# Reshaping a helical minibinder against a DUF1801 protein

A tryptophan stands out on the surface we are looking at, bulky and aromatic, with methionines nearby and charged loops around it. It belongs to our target, a DUF1801 domain-containing protein from Rhodobacterales.

Target sequence: MGFVLDTRLGTFEDVAAKVPAHRPLLEAIRALVARHAPGAVESASAREGSVWWGMGGNKMKDGFAWAMPHKAHVNFGFMQGAHLPDPQGRLDGTGKSLRHVKLRTPAEVEDPALAALLDAAVAERRAAAEGAPGHDTKG

Starting binder, 84 residues: PTLQEIIAALTLEEIGEAIEEMKAVERRLQARLDRILARLRNDPELSEEEEEALSMRFFEIKMEFLKRENARKEYEEAYRRRRQ

Predicted starting complex, target first:
């Protein structure tokens, strides 16, 4: 994969190995992120059972997406999801910024609407890094 | 005022005290995160709706933790710089 790996809290393998039923789906999500955000930082947490992706190493400032398996599905989330264009209505969540999509099969990862959301999430964080007003650029 | 403006108005002792208070808050937030994780992993009685609510709450608390952790790092950098 084309990620910069931050392995201080674990690896993608640590997360995927614990959820063999969801591994193909997690791998599909990871591949999608790698294609749309080459060079992103991947930070997995064995303790949390989650994988984070960001434009840099600071999860709060640079994070654009995460994945976390649950019992019957995997949540694929976006830190600034409330501020992304969502013309197909794919996002769930009611918080100030966080939104997610529930995914159950690898085939669902091929939906162009999901790729469009991911592209928008990456663009939002890239603009924030270049000094444009972001939605969480203040401490 | 910005975080840097707040820090600039503090004495070194005040910065050190704030750091310790921030660590204490972070520990409490981490304990809450750990309890939610334990439920998500180990409670066979959770419905999908309950699982979703806990997951949403987990990430809301996690974002608060990360925000506070980042602020504390700025305080620690300021402390280190002034001690030199």
């Amino acid at each position: 994969m084309g990620f910069v790996l931050d392995t201080r809290l674990g690896t993608f393998e640590d997360v995927a190995a614990k959820v063999p039923a969801h591994r193909p789906l997690l791998e599909a999500i990871r591949a999608l992120v790698a294609r749309h955000a080459p060079g992103a930082v991947e930070s997995a947490s064995a303790r949390e059972g989650s994988v984070w992706w960001g434009m840099g190493g600071n999860k709060m400032k640079d994070g654009f997406a995460w994945a976390m398996p649950h019992k019957a599905h995997v949540n694929f989330g976006f830190m600034q999801g409330a501020h992304l264009p969502d013309p197909q209505g794919r996002l769930d969540g009611t918080g100030k910024s966080l939104r997610h999509v529930k995914l159950r099969t690898p085939a669902e990862v091929e939906d162009p609407a999901l790729a469009a959301l991911l592209d928008a999430a990456v663009a939002e964080r890239r603009a924030a890094a270049e000094g444009a007003p972001g939605h969480d650029t203040k401490g | 005022p910005t975080l840097q403006e707040i820090i600039a108005a503090l004495t070194l002792e005040e910065i050190g005290e704030a750091i310790e208070e921030m660590k204490a808050v972070e520990r409490r937030l981490q304990a809450r995160l750990d309890r939610i994780l334990a439920r998500l992993r180990n409670d066979p009685e959770l419905s999908e709706e309950e699982e979703e609510a806990l997951s949403m709450r987990f990430f809301e608390i996690k974002m608060e933790f990360l925000k506070r952790e980042n602020a504390r790092k700025e305080y620690e950098e300021a402390y280190r710089r002034r001690r030199q």

Every structure and outcome here is computed rather than measured.

The binder's third helix lies across the target's W52, W66 and M68, while its second helix meets the loops carrying R47 and H70. Mutations always refer to the binder, and we compare each mutant with the parent, the best design so far.

## Along the third helix

We begin with D34W+F58N+F59W+K67L, which scores far below the parent. No reliable pose emerges, so we can only see what is given up. In the binder, D34 pairs with the target's R47, F58 rests on its E48, F59 on its tryptophans and M68, and K67 on its M60. Any of these changes could be responsible.

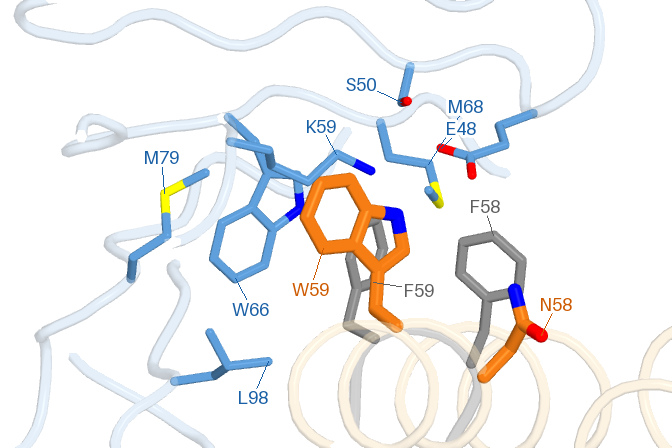
F59W and F58N near the target's E48, W66 and M68, with old side chains gray, new ones orange and target residues blue. Here and below, any dashes link polar atoms that lie close in one sampled model; the text goes by what most predictions agree on, which may be fewer bonds.

For T2E+E51A+S55K, the predicted effect is strongly negative, again without a dependable pose. Binder position 2 has no steady contact, but the parent's E51 and S55 hydrogen-bond to the target's K71 backbone and H70, respectively. Alanine has no polar side chain, and lysine may be unwelcome beside this basic loop.

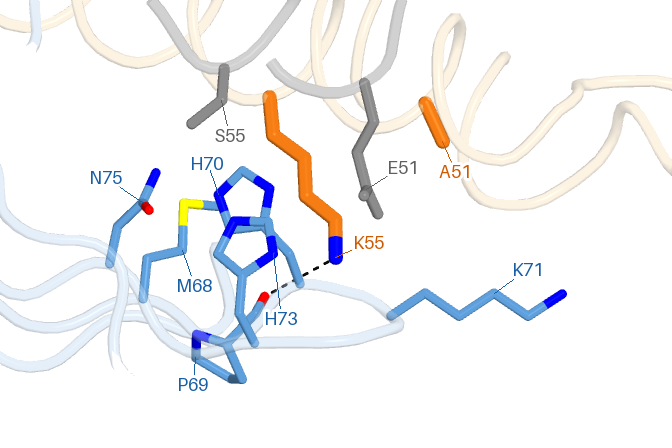
S55K and E51A beside the target's H70, K71 and H73.

L46Y+E60N+L66S is expected to reduce affinity sharply. Binder L66 nestles against the target's W52, K59 and M60, whereas the small serine only grazes K59. Tyrosine at loop position 46 loses the backbone hydrogen bond to target K71, and position 60 stays marginal. The whole pose shifts, breaking the salt bridge from binder E48 to target R104.

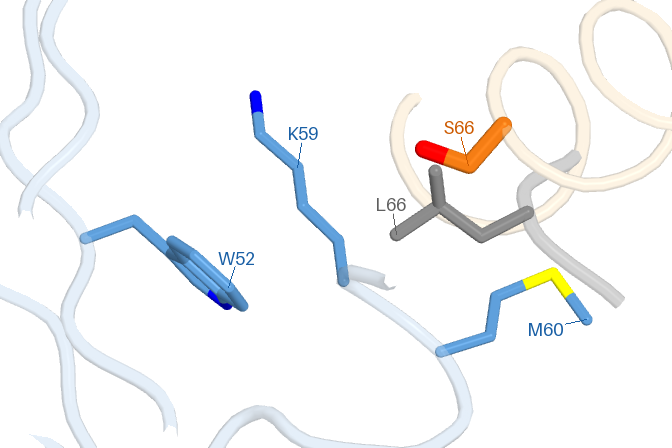
L66S with the target's W52, K59 and M60.

L37M+F59Y+N70H scores below the parent. The methionine, in helix 2, trades the target's E48 for M68. The tyrosine keeps target W66 and M68 but loses W52, and the histidine preserves the hydrogen bond to target N58 while adding packing on M60. These exchanges do not clearly explain the decline.

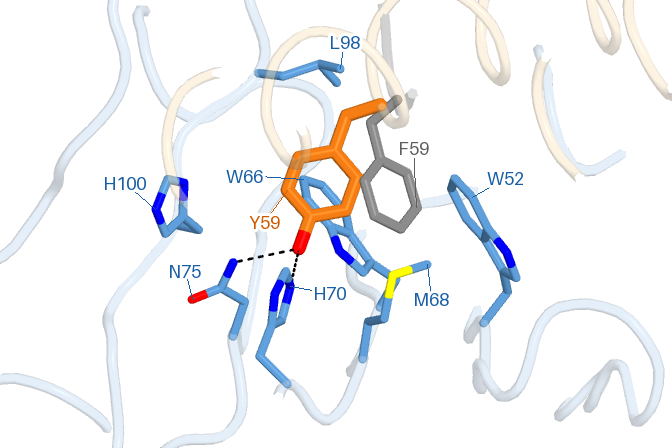
F59Y among the target's W52, W66 and M68.

With E52K+S55E+L66I+N70S, predicted affinity falls steeply and the binder finds no convincing placement. The parent's E52 hydrogen-bonds to target H100 and pairs with K102, so the charge reversal is a plausible culprit. However, the binder's contacts with target H70, M60 and N58 are all being altered too.

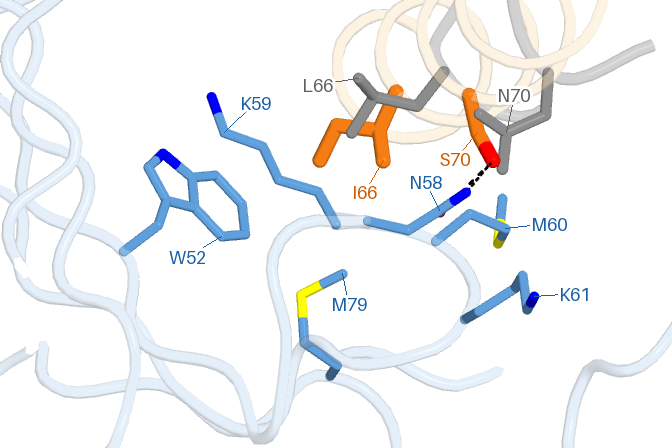
L66I and N70S near the target's W52, N58 and M60.

## The histidine loop and the methionine patch

E51H+S55T+F58Y+E60G comes in far below the parent. Histidine 51 hydrogen-bonds to target H70 instead of the K71 backbone, threonine 55 packs against H70 without serine's hydrogen bond, and tyrosine 58 gains one to target E48. Binder L66 loses target W52. Glycine at 60 removes little contact but may weaken the helix.

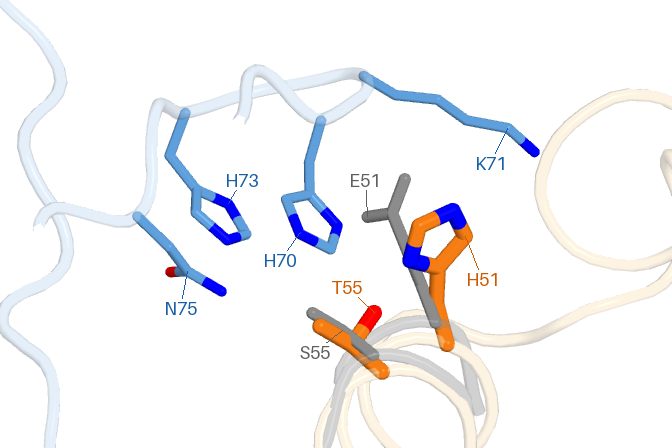
E51H and S55T beside the target's H70 and K71.

E51D+S55T+M63F is expected to enhance affinity, and it becomes the parent. The shorter aspartate hydrogen-bonds to target H70, which threonine 55 now only brushes. Phenylalanine 63 keeps methionine's contacts with target M60, M79 and L98, giving up W52 and reaching G139. Binder L40 also gains a backbone hydrogen bond with target K71. A rigid ring plausibly suits the greasy patch, though we cannot separate its contribution.

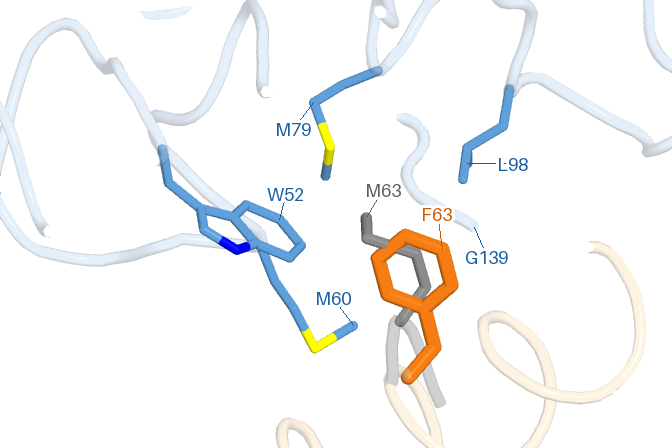
M63F against the target's M60, M79 and L98.

The predicted effect of E48D+F58L+L66K is negative. Binder E48 bridges to both K102 and R104 on the target, while the shorter aspartate reaches only R104. Leucine 58 keeps target M68 but loses E48, and lysine 66 scarcely meets M60 where leucine packs on both K59 and M60. Reach and hydrophobic cover both seem to suffer.

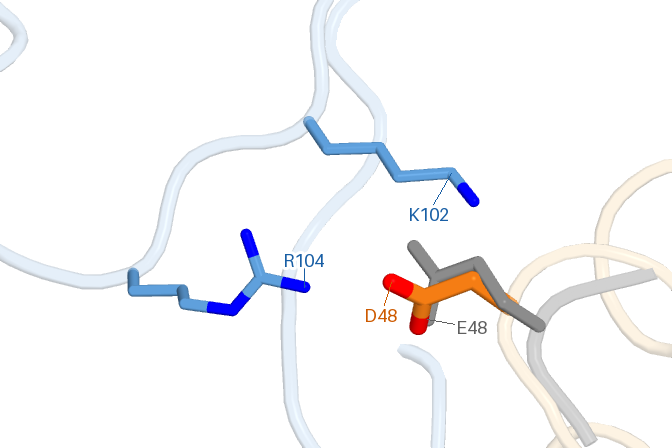
E48D facing the target's K102 and R104.

## The second helix and its neighbors

D34Q+R41K+P44G+F58H scores well below the parent, a large drop. Neutral glutamine touches target R47 but cannot form aspartate's salt bridge. Lysine 41 holds the backbone of target E48 yet loses that of P69, perhaps because it lacks arginine's forked donor group. Histidine 58 retains only target M68, and glycine may loosen the binder's loop.

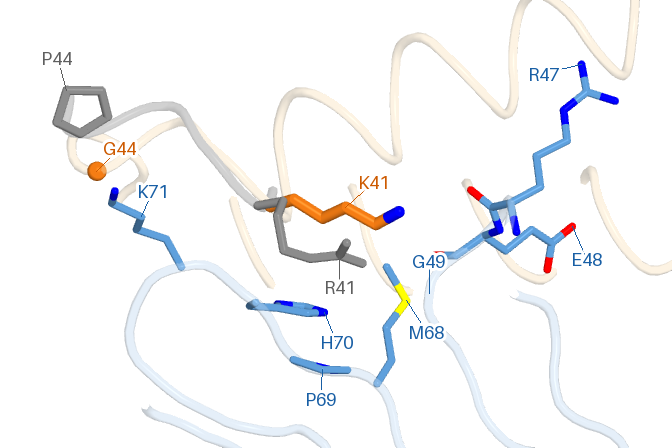
R41K and P44G near the target's E48, P69 and K71.

D34Y+L37D+L40Y+R41Q is also expected to reduce affinity greatly, and yields no trustworthy pose. It rewrites the face of helix 2, which meets the target's R47, E48 and P69 to K71. In particular, it puts an acid where binder L37 leans on the target's acidic E48, a likely repulsion.

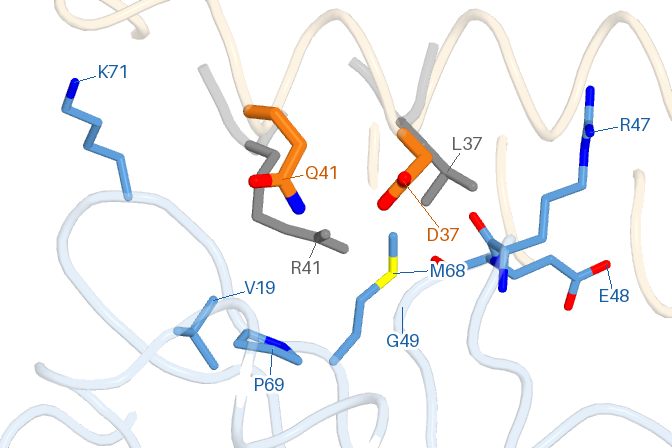
R41Q and L37D by the target's R47, E48 and P69.

P44D+T55Q+K62Y scores level with the parent, which we keep. Aspartate 44 gains a salt bridge to target K71, and glutamine 55 hydrogen-bonds to target H70 and N75. Tyrosine 62 replaces lysine's salt bridge to target E48 with hydrogen bonds to E48 and K59. Meanwhile, binder L37 slips off target E48 and M68, so gains and losses may cancel.

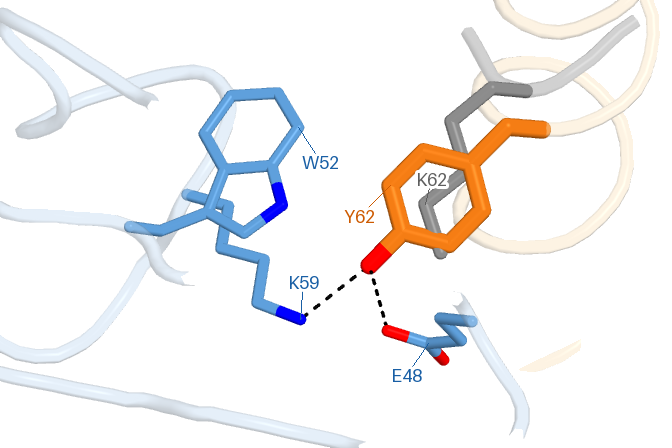
K62Y among the target's E48, W52 and K59.

For D34S+F58G+K73R, the predicted effect is negative. Serine hardly reaches target R47, so that salt bridge goes, and glycine abandons the phenylalanine's packing on target E48 and M68. Arginine 73, like the lysine it replaces, sits near the target's positively charged R8, relieving nothing.

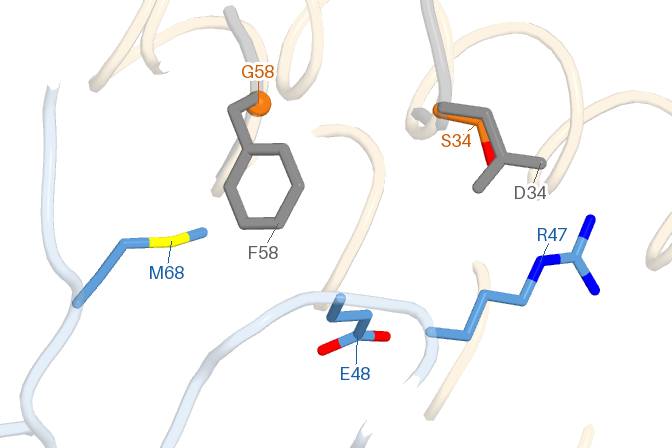
F58G and D34S with the target's R47, E48 and M68.

## Around the strands and flanking loops

D34N+L40N+F59D lands below the parent. Asparagine 34 offers target R47 a hydrogen bond in place of a salt bridge, and asparagine 40 loses both the packing on target H70 and the backbone bond with K71. Aspartate 59 keeps target W66 but leaves W52 and L98, and a charge may be costly in such nonpolar surroundings.

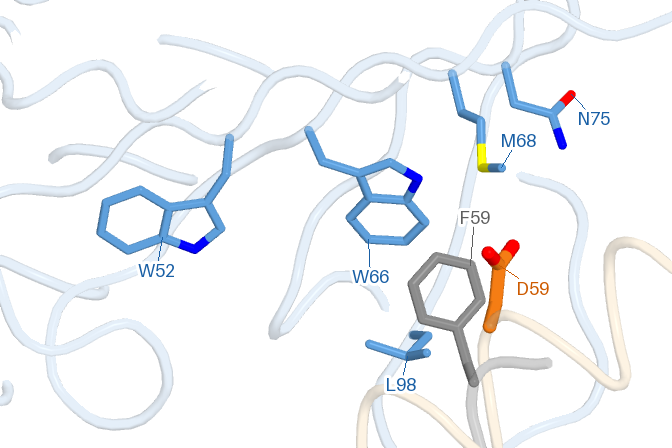
F59D near the target's W52, W66 and L98.

R28E+M56N+F59N+N70S scores above the parent and takes its place. Position 28 has no steady contact either way. Asparagine 56 settles against target T94, which methionine only skims, and serine 70 keeps the hydrogen bond to target N58 while adding M60. Asparagine 59 touches only target L98, leaving both tryptophans, and binder L66 gains target M79. The contacts do not single out a cause, but an aromatic ring at 59 is apparently dispensable here.

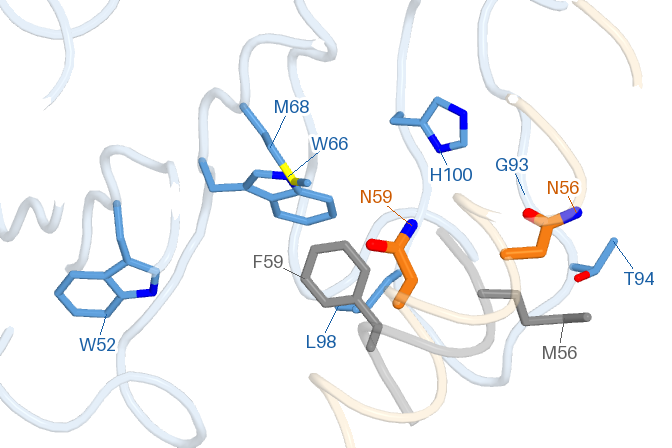
F59N and M56N near the target's W66, T94 and L98.

E21R+F58Y+K73M leaves predicted affinity essentially unchanged, so the parent stays. Position 21 remains out of steady contact. Tyrosine 58 keeps phenylalanine's packing on target M68 and adds a hydrogen bond to E48, while methionine 73 rests on target N58, which lysine barely meets. Once more, added contacts bring no net benefit.

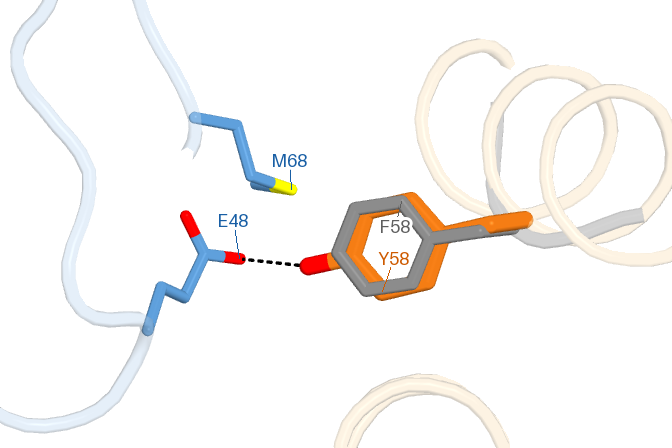
F58Y with the target's E48 and M68.

Q30K+L37K+D51H is expected to reduce affinity severely, and no credible pose is found. The parent's Q30 is peripheral, but its L37 packs on target E48 and G49, and its D51 hydrogen-bonds to target H70. The new lysines may also bring positive charge too close to the target's R47.

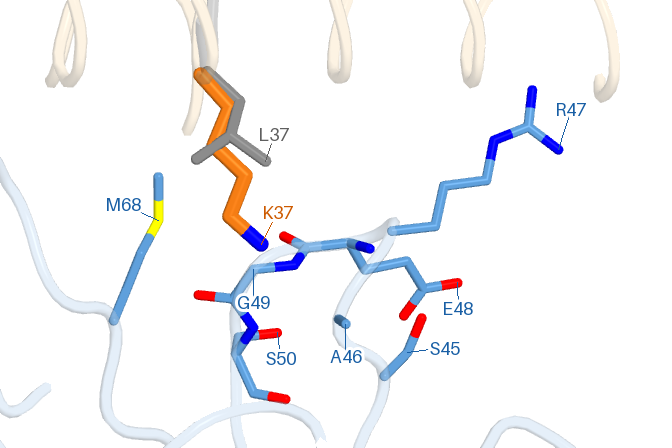
L37K near the target's R47, E48 and G49, with the mutant overlaid on the parent's pose.

L10A+D51H+N59R+F63M has a strongly negative predicted effect, with no settled pose. Binder L10 has no steady target contact, though it could support the fold. Arginine is much longer than the asparagine beside target L98, methionine removes the ring against target M60, K96 and L98, and D51's bond to target H70 is disturbed again.

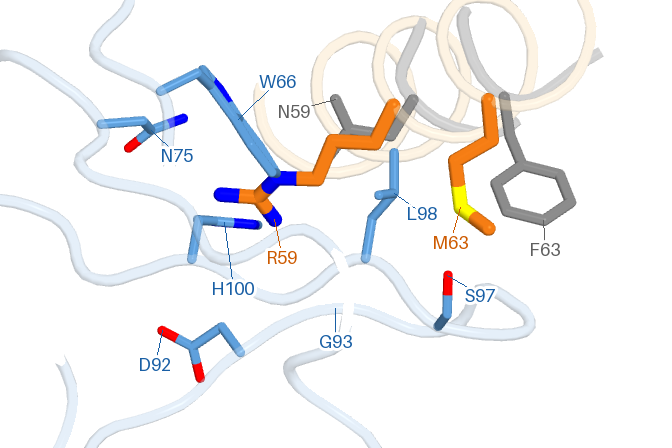
F63M and N59R near the target's W66, L98 and H100, with the mutant overlaid on the parent's pose.

## The whole interface

The best design combines E51D+S55T+M63F with R28E+M56N+F59N+N70S. It scores far above the start, and its interface is predicted with confidence.

Final binder: PTLQEIIAALTLEEIGEAIEEMKAVERELQARLDRILARLRNDPELSEEEDEALTNRFNEIKFEFLKRESARKEYEEAYRRRRQ

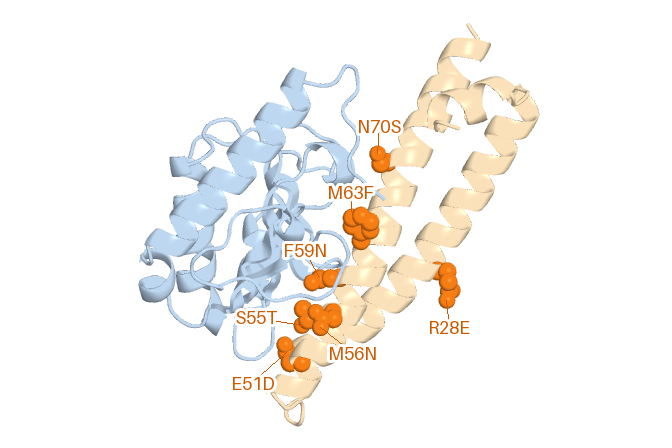
The final complex, with the target pale blue, the binder pale orange and side chains that differ from the start as orange spheres.

So what does this target want? Because mutations always come in groups, these preferences are inferences. The predictions favor a hydrophobic anchor on helix 3, with binder F63 and L66 covering the target's M60, M79 and L98, and a ring at 58 against its M68. Beside that anchor, compact polar residues suit binder positions 56, 59 and 70.

Around the edge, the predictions favor complementary charges: binder D34 against target R47, binder E48 against target K102 and R104, and binder K62 against target E48, although a tyrosine there appears tolerable. Binder D51 and E52 supply hydrogen bonds to the target's H70 and H100. On helix 2, leucines at 37 and 40 provide packing, and R41 grips the target's backbone.

The changes to avoid are those seen only in lower-scoring mutants: removing the acid at binder position 34, shortening it at 48, putting histidine at 51, introducing charge at 37 or 59, making 66 polar, or placing glycine in helix 3. Extra contacts alone do not guarantee better predicted affinity.